Designing a minibinder against an I42 family protease inhibitor

A tryptophan sits on a loop of the target, right after a proline, offering a broad ring for a binder to lean on. The target is a protease inhibitor I42 family protein from Deefgea, possibly just one domain of it, and the binder is a 66-residue miniprotein that meets it with two helices. All structures and binding outcomes here are computed, not measured.

Target sequence: MNKIILASLTALLAVPFCAHAEQILNDANHQQTITVKPKEIFIVKLPANPSTGYMWQFKPPEDGTVKLVGNWKHTPSKKNTPGAGGETTWRLVAGQSGETSLQFFYRRPWEDASVEPAEVREYKIVINSTSSAASTPASAVKPWF

Starting binder: SLELIMQQMKMASYHFKEWAKAEKLKLIKEGKIKSKEEEKEFEKRMRKEERKMQPKYLRRLLREQQ

The two are predicted to dock like this:
């Protein structure tokens, strides 16, 4: 005689559902301020075409406010198709607190340093352990008059 | 750190190789590379060019940290 059948019903009462989706920063987030929690893992995804010789140059902040987890990764948009382009991805982890700016420069490694980057992406990262009482800037609150 | 510089150098190597593959295909389409032997010579030349690029890029990365 087995009395185990109903044990599965009680497990539903204790399980909080958490959204595990990591924040993804891309072209649309350029020059935005991004709020993250301490130790939050977040992703930067930028379009790139290695066949042009251009690559995203990125150095994590030296103070450790944000750190790179593992290595960069490039995913071609079309497998085994030279010149197809794709995405370069970085996995980042926030520290305990602080603010920093992340800058990504789209350059060819063999070009002289005096050549301006072809593209720049910048993300301001703010580490906040609680819901920010972030007020909408006055210019962002539109009067209905 | 040295690990972050090594990651940047690996990325530069990856992008150089992808550019060289695309350049080879372009030269084949243009009729400037016509044989397997010419392909191999181009690839050998590109490996030499990559080895020249690497110390130049490393020096730039070190300079930019200062």
């Amino acid at each position: 005689m087995n009395k185990i059948i109903l044990a599965s019903l009680t497990a539903l009462l204790a399980v909080p559902f958490c959204a595990h989706a990591e924040q993804i920063l891309n072209d649309a987030n350029h020059q935005q301020t991004i709020t993250v929690k301490p130790k939050e893992i977040f992703i930067v995804k930028l379009p790139a075409n290695p066949s042009t010789g251009y690559m995203w140059q990125f150095k994590p902040p030296e103070d450790g406010t944000v750190k790179l987890v593992g290595n960069w990764k490039h995913t071609p948009s079309k497998k085994n198709t030279p010149g197809a382009g794709g995405e370069t991805t970085w996995r980042l982890v926030a520290g305990q607190s602080g603010e920093t700016s992340l800058q990504f420069f789209y350059r060819r490694p063999w070009e002289d340093a005096s050549v301006e980057p072809a593209e720049v992406r910048e993300y301001k990262i703010v580490i906040n352990s609680t819901s920010s009482a972030a007020s909408t800037p006055a210019s962002a609150v539109k009067p209905w008059f | 750190s040295l690990e972050l510089i090594m990651q940047q150098m690996k990325m530069a190597s990856y992008h150089f190789k992808e550019w060289a593959k695309a350049e080879k295909l372009k030269l084949i389409k243009e009729g400037k590379i016509k044989s397997k032997e010419e392909e191999k010579e181009f690839e050998k030349r590109m490996r030499k060019e990559e080895r020249k690029m690497q110390p130049k890029y490393l020096r730039r990365l070190l300079r930019e940290q200062q």

Every change is made to the binder. Each design is built on and compared with the current lead, which at first is the starting binder.

1. What comes of Ala12Tyr+Tyr57Leu, one change in each helix? The design is predicted to bind far worse. Both positions still touch the target's Pro109, and the new tyrosine reaches its Trp110, but the binder's Trp19 loses that ring and its Glu64 loses a hydrogen bond to target Gln57. Crowding at the loop is plausible, though neither change can be blamed alone.

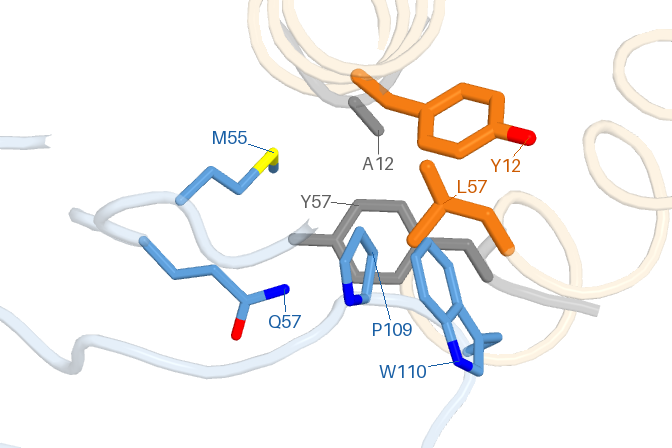
Ala12Tyr+Tyr57Leu near target Met55, Gln57, Pro109 and Trp110, with old side chains gray, new ones orange and target residues blue. Throughout, dashed lines are the polar contacts of just the one model drawn; the discussion ignores those that don't recur across predictions.

2. How does Phe16Ala, in the first helix, fare? Predicted binding is about the same, and the lead stands. Phenylalanine rests against the target's Trp110, whereas alanine makes no lasting contact. The binder's Lys21 and Ala22 pick up target Pro82, so the ring may be dispensable, or its loss may be offset elsewhere.

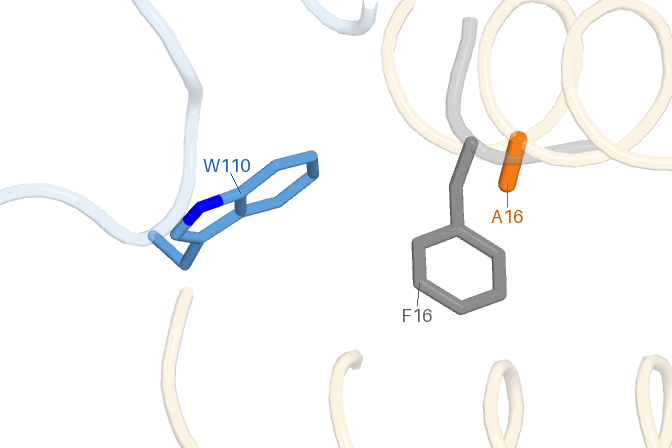
Phe16Ala beside target Trp110.

3. What happens when Glu18Gln+Glu64Leu removes a negative charge from each helix? The pair is predicted to bind worse. Gln18 lies against the target's Pro50 as the glutamate does. Leu64 gives up the hydrogen bond to target Gln57, and its backbone bonds to target Lys59. These contacts do not reveal which change is responsible.

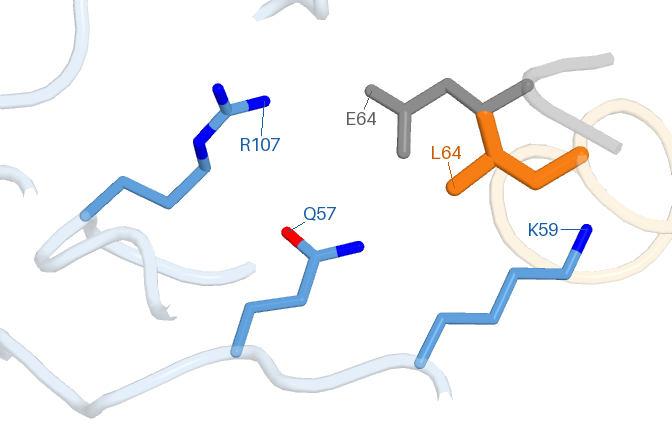
Glu64Leu with target Gln57, Lys59 and Arg107.

4. Does Ala12Val+Lys56Arg make a difference? Hardly any is predicted, and neither change is kept. Valine retains alanine's contact with the target's Pro109 and adds its Met55, suggesting room for a small branched side chain. At position 56, in the second helix, neither lysine nor arginine settles against the target.

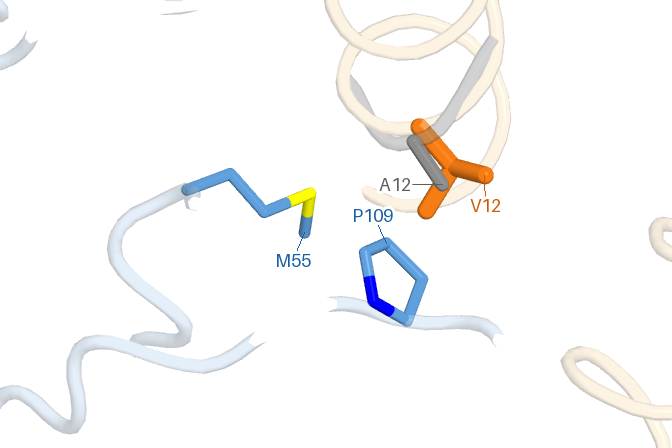
Ala12Val with target Met55 and Pro109.

5. What about Lys10Gln, in the first helix? This design is predicted to bind better and becomes the current lead. Lysine only grazes the target's Trp72, while glutamine forms a hydrogen bond with its Asn71. An amide can both donate and accept such bonds, which probably makes it a good partner for asparagine.

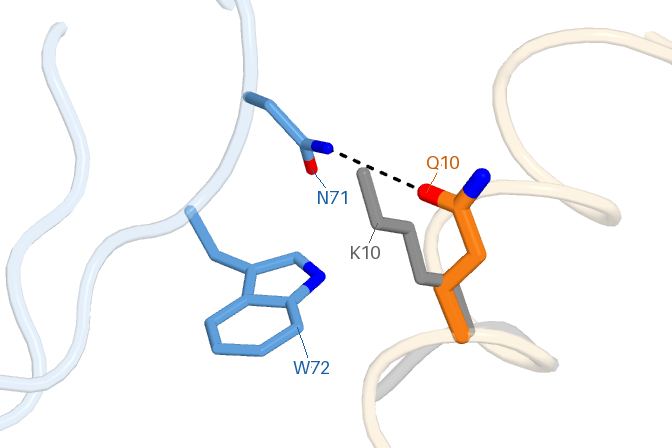
Lys10Gln with target Asn71 and Trp72.

6. What follows from Trp19Thr+Arg60Val, which shortens a side chain on each helix? Worse binding is predicted. Tryptophan spans the target's Ser51, Thr52, Gly53 and Trp110; threonine bonds to the backbone of Pro50, Ser51 and Gly53 but covers less surface. Val60 touches target Trp110, yet loses arginine's bond to the Glu111 backbone and its contact with Ala113. Either loss could outweigh the gains.

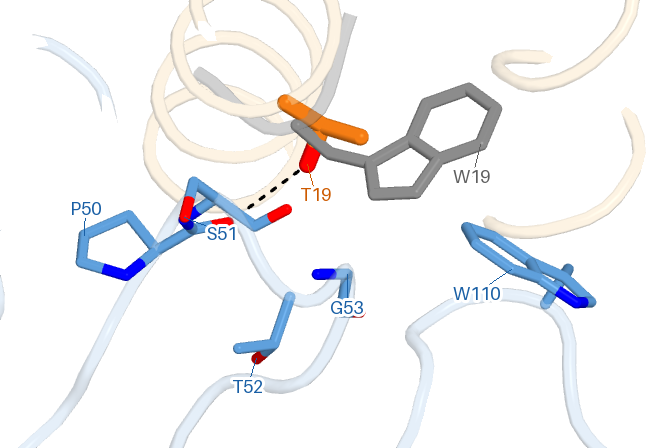
Trp19Thr with target Pro50, Ser51, Thr52, Gly53 and Trp110.

7. Where does Glu64Thr, near the end of the second helix, leave us? Predicted binding stays about level, so glutamate remains. In the current lead it bonds to the target's Gln57 and forms a salt bridge with Arg107; threonine keeps only the backbone bond to Lys59. Those side-chain interactions seem to add little, perhaps because water competes for them.

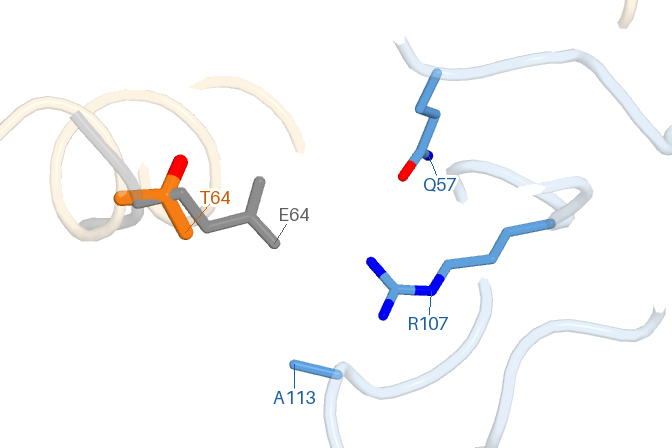
Glu64Thr with target Gln57, Arg107 and Ala113.

8. What does Gln7Glu do early in the first helix? It is predicted to make binding worse. Glutamate still touches the target's Asn71 and keeps a backbone bond to Trp72, but the bond to the Gly70 backbone disappears, as does contact between binder Met11 and target Trp90. The likely reason is that a carboxylate, unlike an amide, has no hydrogen to offer a backbone carbonyl.

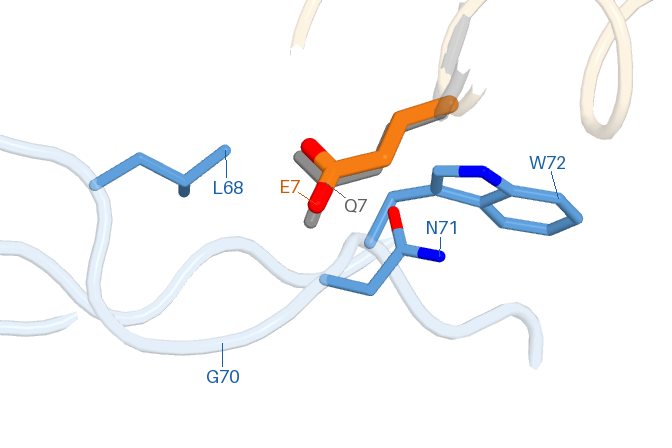
Gln7Glu with target Leu68, Gly70, Asn71 and Trp72.

9. How does the target respond to Tyr14Phe+Phe16Leu? The prediction is essentially unchanged, and the lead stays. Phe14 lies against the target's Pro50, Trp72 and His74 just as tyrosine does, and Leu16 takes over the contact with Trp110. Neither the hydroxyl at 14 nor the ring at 16 appears essential.

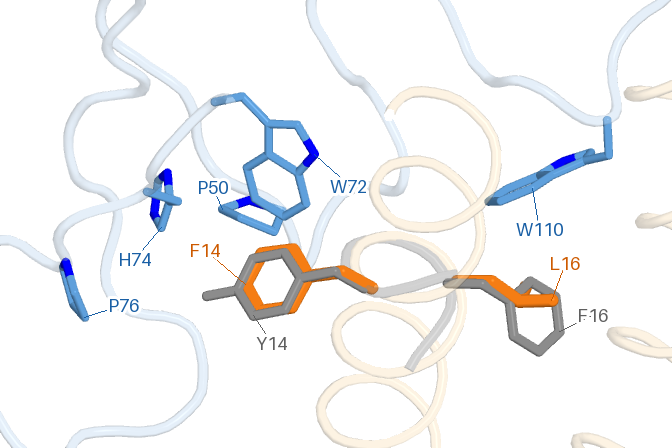
Tyr14Phe+Phe16Leu with target Pro50, Trp72, His74, Pro76 and Trp110.

10. What is the effect of Met11Gln+Lys56Phe? The design is predicted to bind better, and both changes enter the current lead. Gln11 keeps methionine's contacts with the target's Met55 and Trp72, gives up Trp90, and bonds to the backbone of target Trp56. The binder's Phe56 settles on target Trp110 and Glu111, where lysine has no steady partner. A new hydrogen bond and new aromatic packing could each help, and their shares cannot be separated.

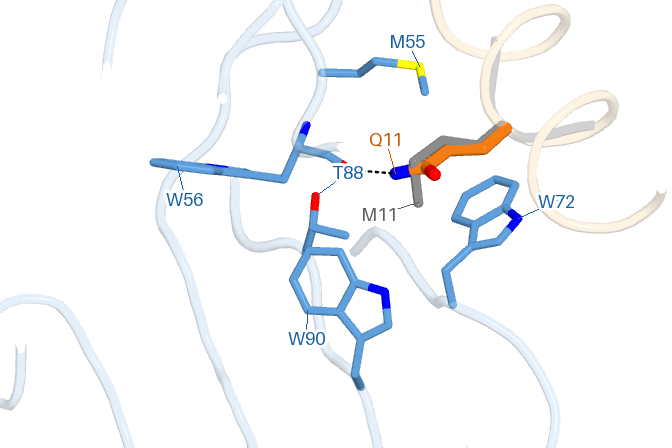
Met11Gln with target Met55, Trp56, Trp72, Thr88 and Trp90.

11. What results from His15Tyr+Ala22Val, both in the first helix? Binding is predicted to be far worse. Tyrosine keeps histidine's contacts with the target's Pro50 and Met55, adds Tyr54 and bonds to Thr88, while valine adds target Pro82 to alanine's Ser51. These added contacts do not explain the decline, though either larger side chain might fit awkwardly.

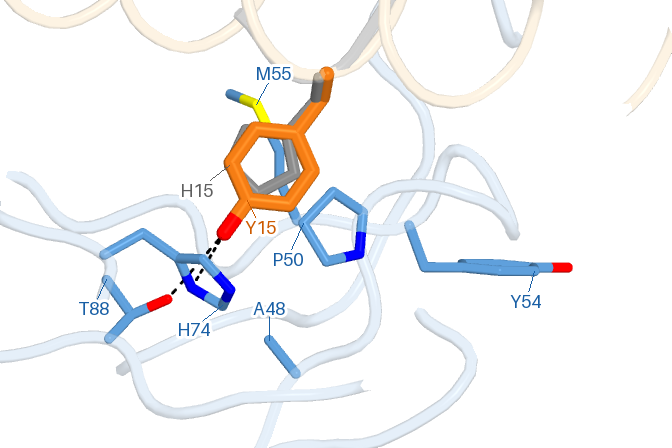
His15Tyr with target Ala48, Pro50, Tyr54, Met55, His74 and Thr88.

12. What if Arg60Glu reverses a charge in the second helix? The result is predicted to bind worse. Arginine sits close to the target's like-charged Arg107, but it also bonds to Gln57 and the Glu111 backbone and rests on Ala113. Glutamate merely brushes target Lys59, and the binder's Phe56 loses the Trp110 loop. Arginine's bonds apparently matter more than the nearby repulsion.

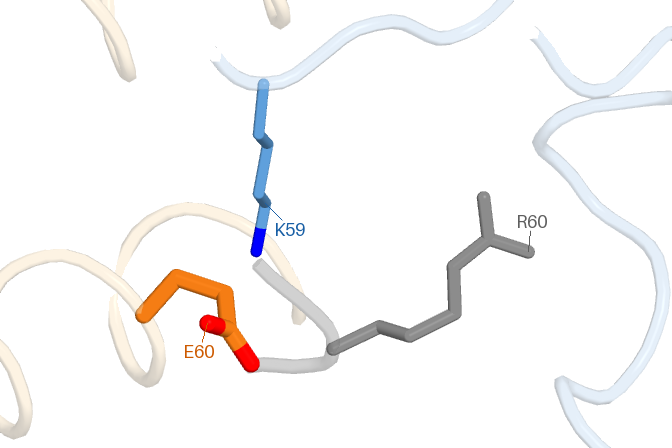
Arg60Glu near target Lys59, with the old binder laid onto the new pose.

13. How does His15Asp turn out? It is predicted to bind far worse. Histidine lies against the target's Pro50 and Met55, but with aspartate the binder cannot be placed with confidence, so its contacts are unknown. A short, charged side chain probably suits this nonpolar patch poorly.

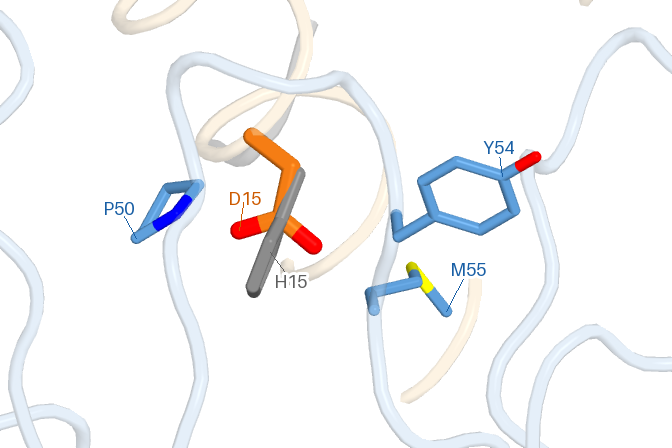
His15Asp near target Pro50, Tyr54 and Met55, with the variant laid onto the earlier design's pose.

14. What does Leu61Phe bring to the second helix? The prediction is for worse binding. Leucine scarcely reaches the target's Gln57, and phenylalanine only skims Gln57 and Met55. Contacts shift around it: among the losses are binder Gln8's bond to the target's Phe58 backbone and binder Tyr57's contact with target Met55. The ring may displace its neighbours while gaining little itself.

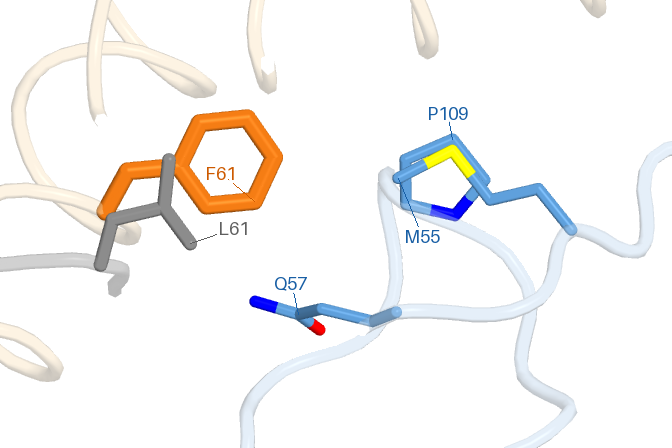
Leu61Phe with target Met55, Gln57 and Pro109.

15. And what of His15Phe? Better binding is predicted, making this the current lead. Phenylalanine keeps the target's Pro50 and Met55 and extends to Ala48 and His74, while the binder's Glu18 gains a bond to the target's Gly83 backbone. A wholly nonpolar ring probably fills this patch without burying polar atoms that need partners.

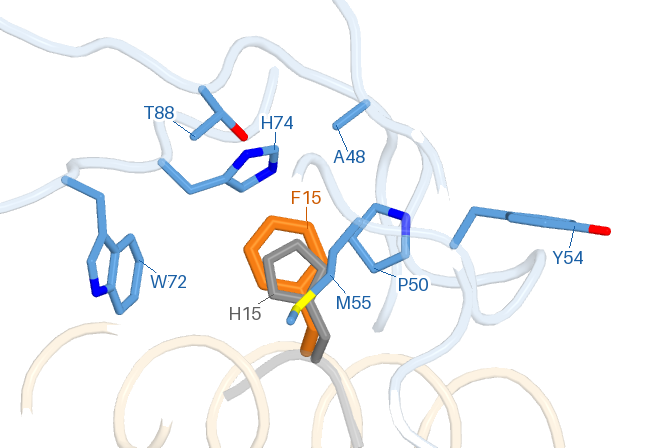
His15Phe with target Ala48, Pro50, Tyr54, Met55, Trp72, His74 and Thr88.

16. Where does Glu18Asn+Glu64Trp take the design? It is predicted to bind worse. The shorter Asn18 still touches the target's Pro50 but loses the Gly83 bond. Trp64 trades glutamate's side-chain bonds for packing on target Gln57, Phe58, Lys59 and Phe105, and the binder's Arg60 loses its bonds to Gln57 and the Arg108 backbone. Either the shortening or the disturbance of arginine could be the cause.

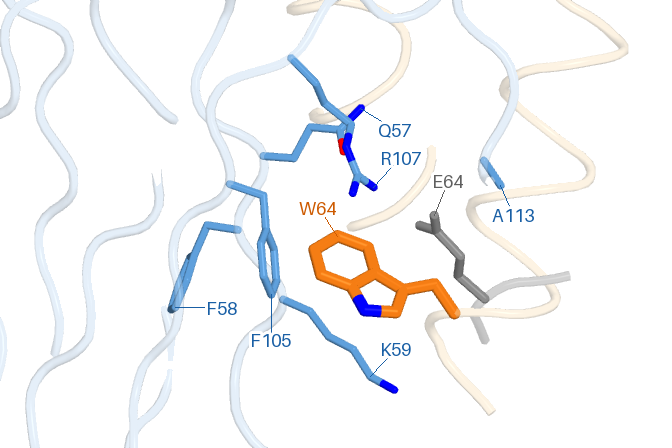
Glu64Trp with target Gln57, Phe58, Lys59, Phe105, Arg107 and Ala113.

17. How do Gln8Leu+Phe15Tyr act together? They are predicted to make binding worse. Leu8 touches the target's Lys59 but cannot make glutamine's bond to the Phe58 backbone. Tyr15 bonds to target His74 and Thr88 and gains Tyr54, but loses Ala48. Both designs with tyrosine here fall behind, yet each carries another change, so the hydroxyl is only a suspect.

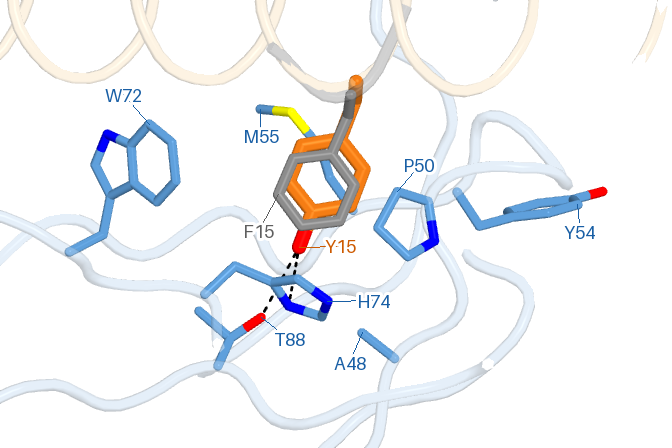
Phe15Tyr with target Ala48, Pro50, Tyr54, Met55, Trp72, His74 and Thr88.

18. What does Ala12Tyr do by itself? The design is predicted to bind worse. Alanine here touches the target's Met55 and Pro109, and tyrosine only Pro109. The binder's Trp19 and Phe56 both lose target Trp110, and its Met53 loses Pro109. Since valine is tolerated, the likely problem is a ring large enough to push the loop away.

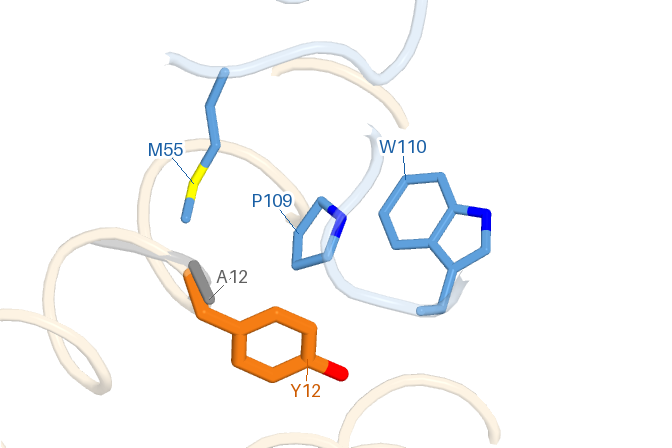
Ala12Tyr with target Met55, Pro109 and Trp110.

19. What happens with Arg60Lys, which keeps the positive charge? Far worse binding is predicted. Arginine bonds to the target's Gln57 and the backbone of Arg108 and Glu111, whereas lysine finds no lasting contact. The binder's Phe56 also lets go of target Trp110, Glu111 and Asp112. What counts seems to be arginine's flat guanidinium group, able to donate hydrogen bonds in several directions.

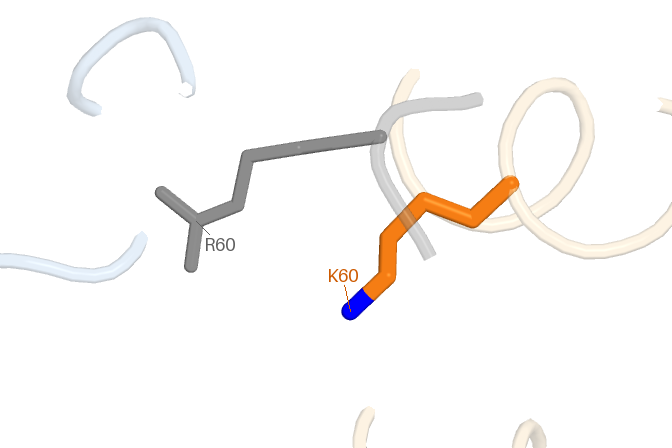
Arg60Lys, with the old binder laid onto the new pose and no target residue close enough to draw.

The best design overall is number 15, carrying Lys10Gln+Met11Gln+His15Phe+Lys56Phe. It is predicted to bind far better than the starting binder, and its interface is modelled with confidence.

Final binder: SLELIMQQMQQASYFFKEWAKAEKLKLIKEGKIKSKEEEKEFEKRMRKEERKMQPFYLRRLLREQQ

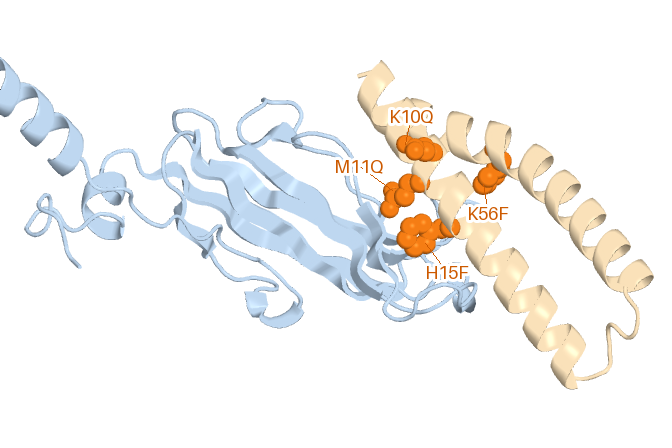
The whole final complex, with the target pale blue, the binder pale orange and side chains that differ from the start as orange spheres.

So what does this target want? Along the binder's first helix, the predictions favor glutamine at 7 and 10, bonding to the target's Gly70 backbone and Asn71. Glutamines at 8 and 11 bond to the target's strand backbone, though neither is tested alone. Position 15 is best served by phenylalanine against target Pro50 and Met55, and position 12 by something small, such as alanine or valine.

Around the target's Trp110 loop, the predictions favor arginine specifically at binder position 60. Trp19 and Phe56 supply aromatic packing there, although the evidence for each comes from paired changes. Position 16 accepts smaller side chains, 14 accepts phenylalanine and 64 accepts threonine.

The predictions argue against a negative charge at binder positions 7, 15 or 60, lysine at 60, and bulky rings at 12 or 61. They also caution against trusting added contacts alone, since a larger side chain can touch more of the target while its neighbours lose their hold.